Designing a nanobody against glutathione S-transferase

The target is a Terrabacteria group glutathione S-transferase: MIFVHAVLRTEWESAMLNGVYKGPTLETEGFIHCSPIHKIVPVANDNFQGVHGLILLCIEASKVKAEVRWEDLYNEGSEYPHIYGELNFDAVVKTVAFEPNVDGGFSLPPELAEMQ

The starting nanobody is: EVQLVESGGGLVQPGRSLTLSCAASGFTFSTRDMGWYRQAPGKQRELVAAILARRLKYADSVKGRFTISRDNAKNSIYLQMNSLRPEDTALYYCARLNYLLGNTADVWGQGTQVTVSS

The two are predicted to dock like this:
Amino acid sequence: MIFVHAVLRTEWESAMLNGVYKGPTLETEGFIHCSPIHKIVPVANDNFQGVHGLILLCIEASKVKAEVRWEDLYNEGSEYPHIYGELNFDAVVKTVAFEPNVDGGFSLPPELAEMQ
Amino acid sequence: EVQLVESGGGLVQPGRSLTLSCAASGFTFSTRDMGWYRQAPGKQRELVAAILARRLKYADSVKGRFTISRDNAKNSIYLQMNSLRPEDTALYYCARLNYLLGNTADVWGQGTQVTVSS
Repeated sequence: MIFVHAVLRTEWESAMLNGVYKGPTLETEGFIHCSPIHKIVPVANDNFQGVHGLILLCIEASKVKAEVRWEDLYNEGSEYPHIYGELNFDAVVKTVAFEPNVDGGFSLPPELAEMQ
Repeated sequence: EVQLVESGGGLVQPGRSLTLSCAASGFTFSTRDMGWYRQAPGKQRELVAAILARRLKYADSVKGRFTISRDNAKNSIYLQMNSLRPEDTALYYCARLNYLLGNTADVWGQGTQVTVSS
């Protein structure tokens, strides 16, 4: 099963050089925010409008070493995967560019449609 | 058309209380993390309190005296400020936070002034 994590390309490149990925919220919230593929566009349109330089990490759930919890922390009626620890690199099976459209909104990259 | 509008600031004596309110519009409020910041004259803007998905955060200087809360039905957050001190004097800002950016603010209100003076 594949779920995704949006991150700035520069942050991901820095993590690869340093040998560990923690993401921007592991220390402050205790987990890495992730999304099922079918939710990433609504999430991005609500949270990342107009943000350039993003990639999606395509993560194989069975390869993640840290605890993955499926939670609905905002009580919106949908659960999201949260990684409670550092993300091991071998769980990332693909990275995909994730740029906004001209209007600042997002569309699902074609590469992800094939992973469902 | 995203807007954050603060209210409830004013002049108050040390030891007294105030409640700040922030009304939000133009976005899906219930799923966004929110915070209060303040900026004293000549100082940099600092985080006072944040309400995240599963935890509250407070600056050390306000722990035990200030309480952040939210009411999703009213699209609002609040800051209850008890035992106010002169050093709490500042312009207080409501902020919408973005977890992609490490819970840094992506939208600011115009601010409401709190002055604590004897």

The target's site includes acidic Glu29 and Asp46, nonpolar Phe48, Val51 and Leu54, and a loop from Asp72 to Glu76. All structures and binding changes here are computed predictions, not experimental observations. Numbering is sequential along each chain, and each variant is compared with the template, the best binder so far.

1. What does D33F do in CDR1? Result: It is expected to hurt greatly. The binder's Asp33 sits near the like-charged target Glu29, but it also hydrogen-bonds to and rests against target Tyr74. Phenylalanine yields no reliable binding arrangement, perhaps because it adds bulk and cannot form that bond.

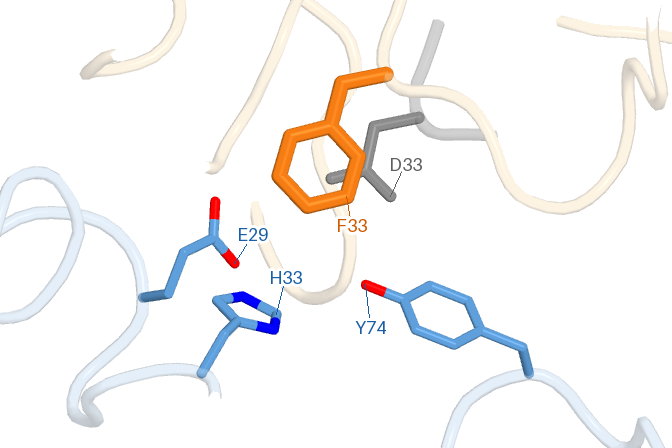
D33F is shown with target Glu29, His33 and Tyr74, with the old side chain gray, the new one orange and target residues blue. Here and below, any dashes link polar atoms that lie close in one sampled model; the description keeps to bonds found in a majority of the models.

2. What about two aromatic rings, A53Y and N98F? Result: The predicted effect is strongly negative. In the template, Ala53 lies against target Leu73 and Tyr74, while Asn98 hydrogen-bonds to the target's Asn47 backbone. The variant cannot be placed with confidence, and either ring might crowd the interface.

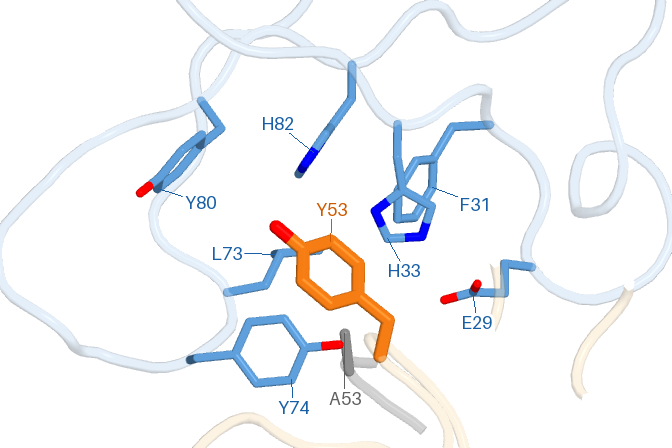
A53Y is overlaid on the template's pose near target Leu73 and Tyr74.

3. How do Y99A and L100F fare in CDR3? Result: The modelled interaction gets weaker. Binder position 99 keeps target His33 but loses Phe48. Position 100 keeps target Phe48 and exchanges Leu54 for His33, Val43 and Asn47, apparently too little compensation.

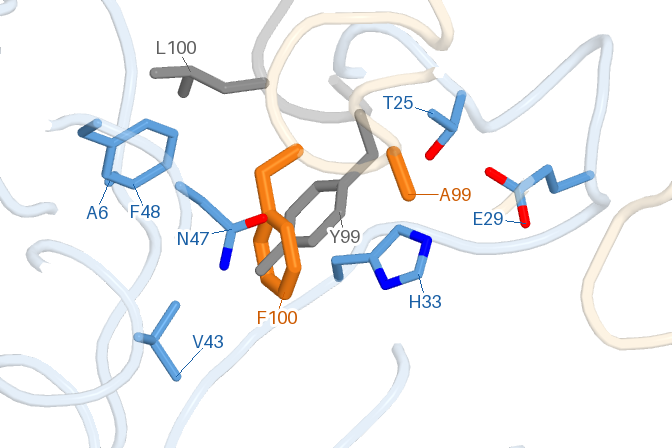
Y99A and L100F appear with target His33, Val43, Asn47 and Phe48.

4. What follows from R55S in CDR2? Result: It is predicted to be harmless, with little change, and the template stays. Serine gives up arginine's hydrogen bonds to the target backbone at Thr28 and Glu29. Binder Lys57 now bonds to that Thr28 backbone, which may compensate.

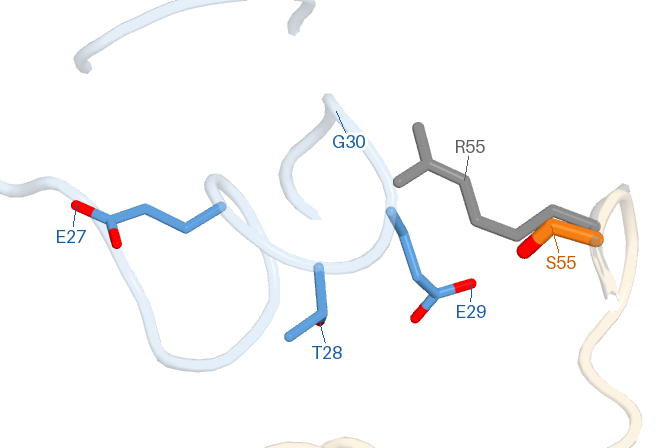
R55S is drawn with target Thr28 and Glu29.

5. What if R32S, A53M and R55K come together? Result: They are predicted to be very harmful. The template's Arg32 hydrogen-bonds to target Asn47 and the Asp46 backbone, Ala53 meets the target loop, and Arg55 holds target Thr28 and Glu29. No dependable complex emerges, and the blame cannot be divided.

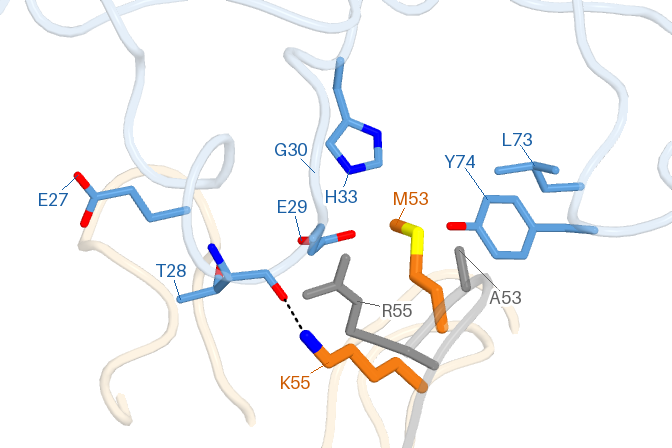
R55K and A53M appear with target Thr28, Glu29, Leu73 and Tyr74.

6. Does swapping a hydroxyl for a methyl, T31V, matter? Result: It is expected to help, and the variant becomes the template. Binder position 31 moves from target Tyr74 and Glu76 to Asp46, and the binder's own Thr28 gains a hydrogen bond to that aspartate. CDR1 may therefore sit more favorably.

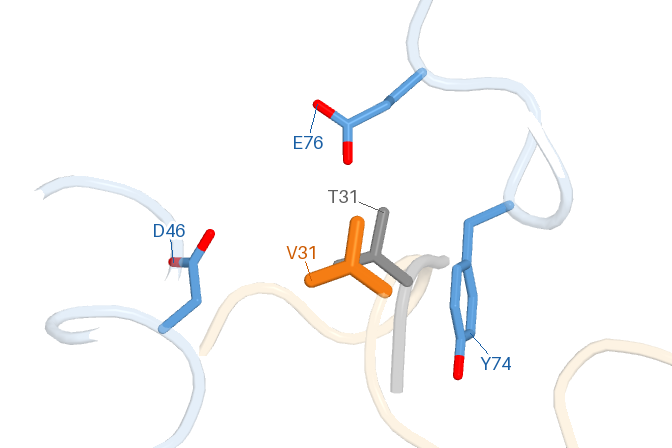
T31V is shown with target Asp46, Tyr74 and Glu76.

7. What do two arginines, S30R and K57R, bring? Result: The modelled interaction gets stronger, and both are carried forward. Where binder Ser30 only grazes target Tyr74, Arg30 hydrogen-bonds to the target's Asn75 backbone and lies against Glu76. Binder position 57 remains marginal, suggesting that Arg30's reach matters, though neither mutation is tested alone.

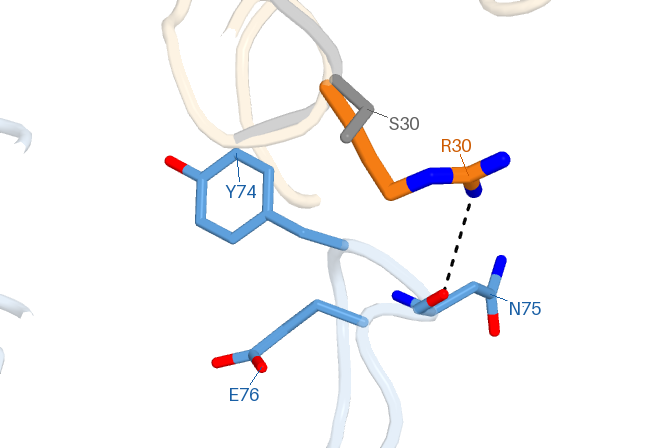
S30R appears with target Tyr74, Asn75 and Glu76.

8. How about T28R, L52H and N103Y? Result: Together they are expected to hurt. Binder Arg28 forms salt bridges with target Asp46 and Glu76, and binder Tyr103 keeps the hydrogen bonds to target Thr28 and Glu29. However, the binder's His52 finds no lasting contact, and its Arg32 loses the bond to target Asn47. Such losses may outweigh the new charge pairs.

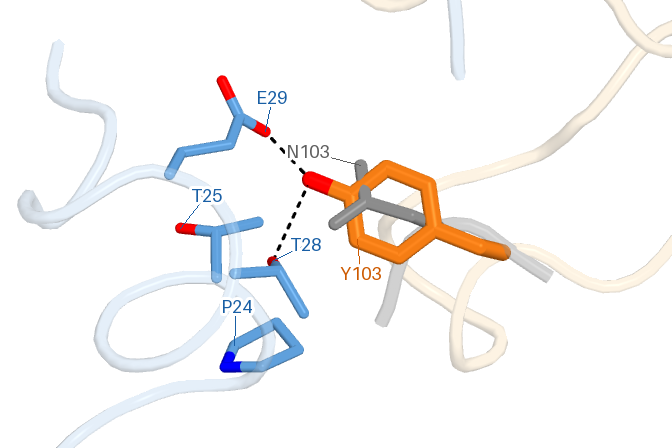
N103Y is drawn with target Thr25, Thr28 and Glu29.

9. What happens with L52I, L101F and A105P? Result: The predicted effect is positive, and all three enter the template. In place of two loosely engaged leucines, Ile52 meets target Glu29 and Phe101 meets target Val51. Binder Arg54 trades its salt bridge with target Glu71 for backbone hydrogen bonds at Asp72 and Leu73. Binder Pro105 has no stable contact but might stiffen CDR3. The contributions cannot be separated.

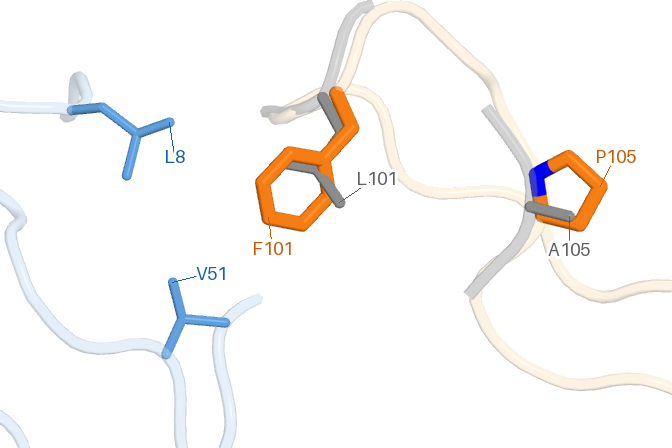
L101F and A105P appear with target Leu8 and Val51.

10. What does a charge in CDR3, Y99D, do? Result: It is predicted to be highly harmful. The template's Tyr99 nestles against target His33, Asn47 and Phe48, whereas the variant has no trustworthy placement. A short, charged side chain probably suits this aromatic patch poorly.

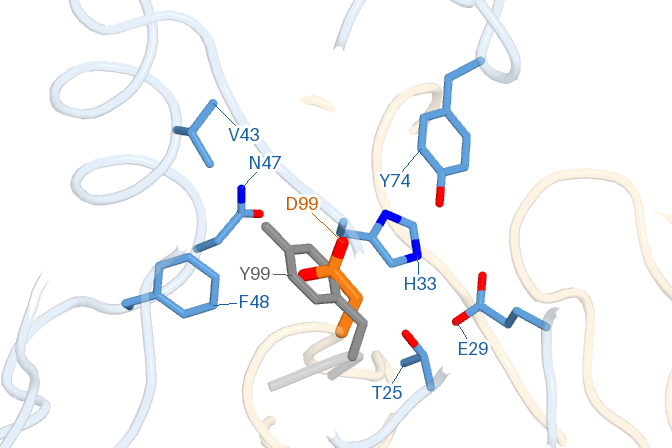
Y99D is shown with target His33, Asn47 and Phe48.

11. And trimming a side chain with V31A? Result: The modelled interaction weakens. Alanine still touches target Asp46, as valine does, so the contacts do not explain the difference. Valine may simply fill the space better.

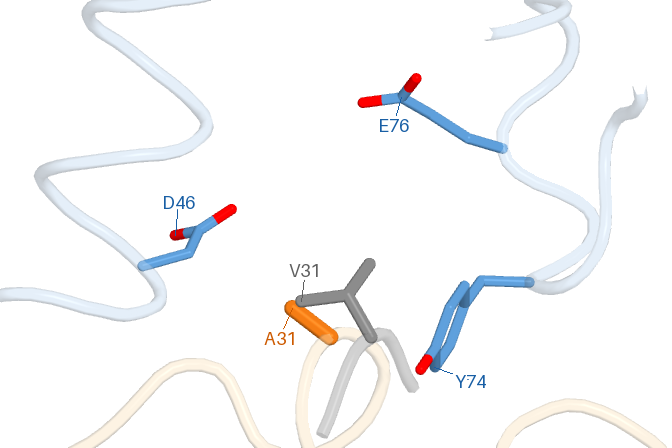
V31A appears with target Asp46, Tyr74 and Glu76.

12. How does CDR3 respond to L100Y, F101L and N103G? Result: The modelled interaction gets much weaker. Binder Tyr100 keeps target Phe48 and gains Ala6, but leaves Val51 and Leu54. Binder Leu101 also leaves target Val51, and glycine loses the hydrogen bonds to target Thr28 and Glu29. Both nonpolar and polar losses plausibly contribute.

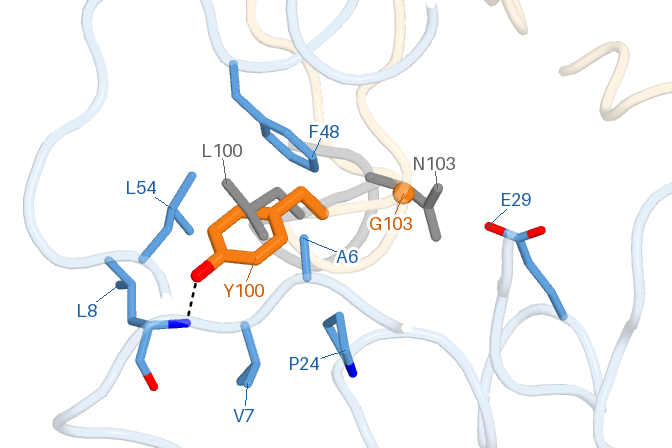
L100Y and N103G are drawn with target Ala6, Glu29, Phe48 and Leu54.

13. What comes of pairing R30S with N103G? Result: The pair is predicted to be harmful. Serine drops arginine's bond to the target's Asn75 backbone, while glycine drops asparagine's bonds to target Thr28 and Glu29. Either loss could be responsible.

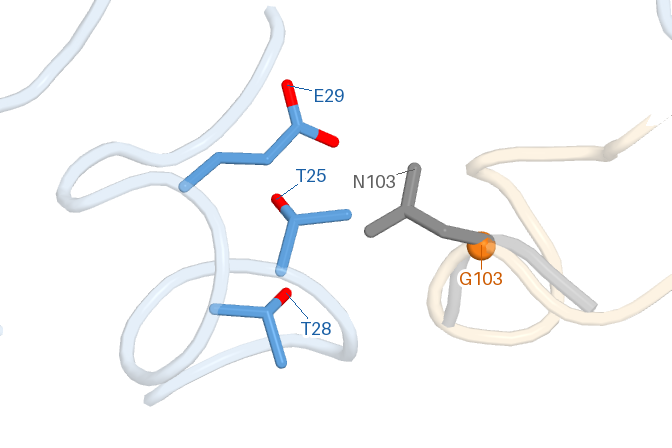
N103G appears with target Thr25, Thr28 and Glu29.

14. What about a smaller, more polar residue, I52T? Result: It is expected to hurt badly. Threonine scarcely reaches target Glu29, against which isoleucine rests. Binder Arg54 abandons the target's Asp72 and Leu73 backbone for Glu71, and binder Asn103 loses its bond to target Thr28. Isoleucine thus seems to support contacts beyond its own.

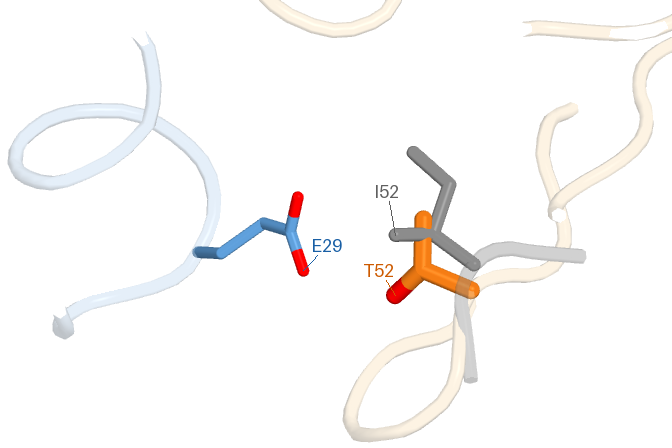
I52T is shown with target Glu29.

15. What does adding a side chain, G102M, change? Result: The predicted effect is sharply negative. Methionine presses on target Pro24, which glycine only brushes, but binder Leu100 loses target Val51 and binder Asn103 loses its bond to target Thr28. CDR3 may need glycine's small size or backbone freedom.

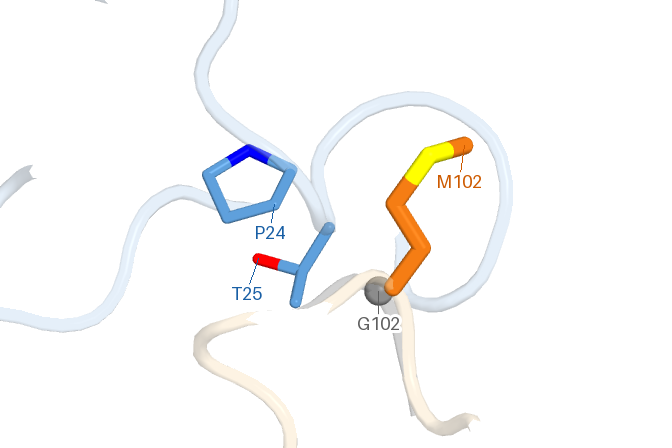
G102M appears with target Pro24 and Thr25.

16. What if V31T, F101L and P105A restore the starting residues? Result: The modelled interaction becomes far weaker. Binder position 31 shifts from target Asp46 to Glu76, and binder positions 100 and 101 both let go of target Val51. Alanine, like proline, makes no lasting contact. Both loops may be less well seated.

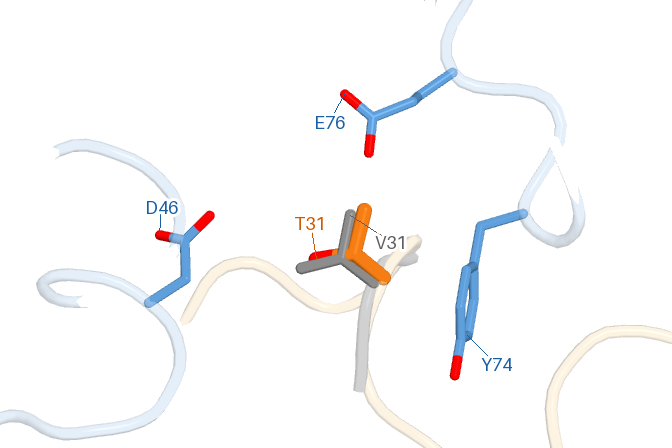
V31T is drawn with target Asp46, Tyr74 and Glu76.

17. How do N98S, F101Y and N103K fare? Result: They are expected to hurt severely. In the template these positions engage, respectively, the target's Asn47 backbone, Val51, and Thr28 with Glu29. The variant's placement is too uncertain to show which change matters.

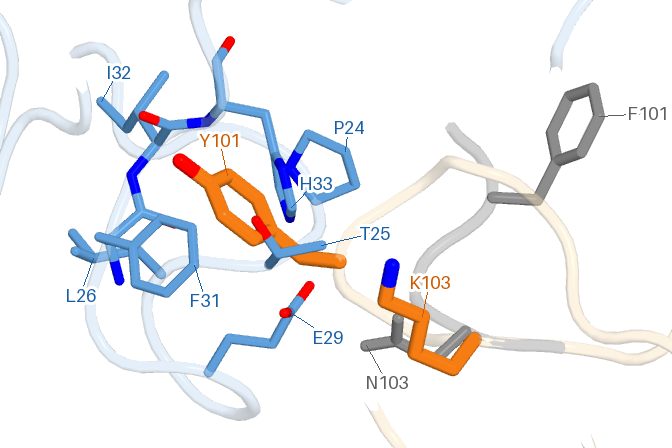
F101Y and N103K are overlaid on the template's pose near target Pro24, Thr25 and Glu29.

18. What do A53T, R54T and N103Y do together? Result: The predicted effect is negative. Binder Thr53 retains target Leu73 and Tyr74, but Thr54 loses the bonds to that loop's backbone. Binder Tyr103 hydrogen-bonds to target His33 instead of Thr28 and Glu29. The lost bonds may account for the decline.

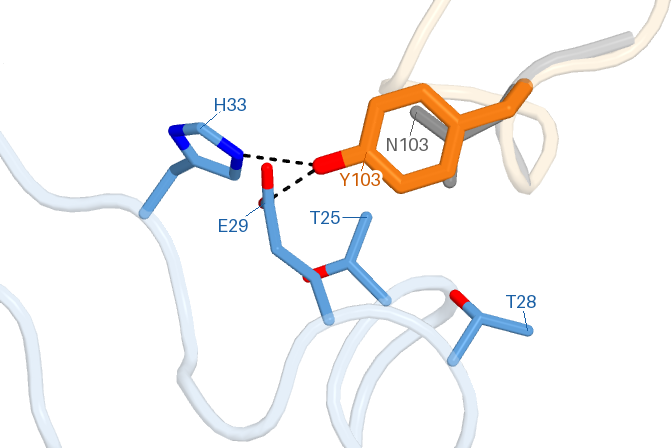
N103Y appears with target Thr25, Thr28, Glu29 and His33.

The best design is variant 9, which carries S30R, T31V, L52I, K57R, L101F and A105P. Its interface is modelled with confidence, and its predicted interaction is far stronger than the starting nanobody's. Its sequence is: EVQLVESGGGLVQPGRSLTLSCAASGFTFRVRDMGWYRQAPGKQRELVAAIIARRLRYADSVKGRFTISRDNAKNSIYLQMNSLRPEDTALYYCARLNYLFGNTPDVWGQGTQVTVSS

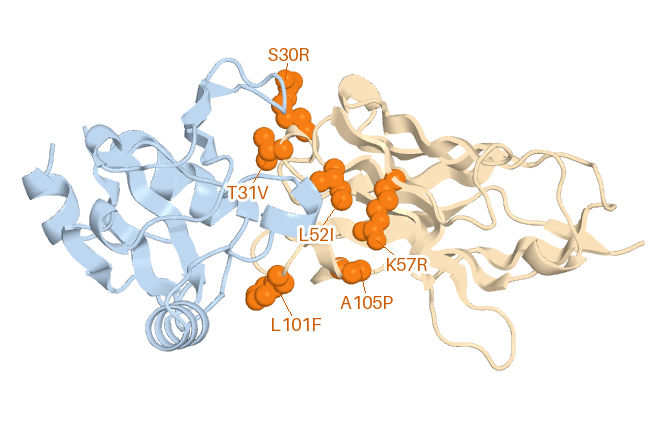
The final complex shows the target in pale blue and the binder in pale orange, with side chains that differ from the start as orange spheres.

What does this target want from a binder? In CDR3, the predictions favor aromatic Tyr99 against target His33 and Phe48, with nonpolar Leu100 and Phe101 covering the target's Phe48, Val51 and Leu54 patch. Flanking them, the binder's Asn98 and Asn103 supply hydrogen bonds to target Asn47, Thr28 and Glu29.

In CDR1, they favor Thr28, Val31 and Arg32 around target Asp46, with long Arg30 and polar Asp33 bonding to target Asn75 and Tyr74. In CDR2, they favor branched, nonpolar Ile52 beside target Glu29, a small residue at 53, and Arg54 reaching the target loop's backbone, while position 55 tolerates serine.

The predictions argue against phenylalanine at binder position 33, alanine at 31, threonine at 52, aspartate at 99 and methionine in place of Gly102. More broadly, they tend to disfavor new contacts gained at the cost of the nonpolar patch or the hydrogen bonds around it.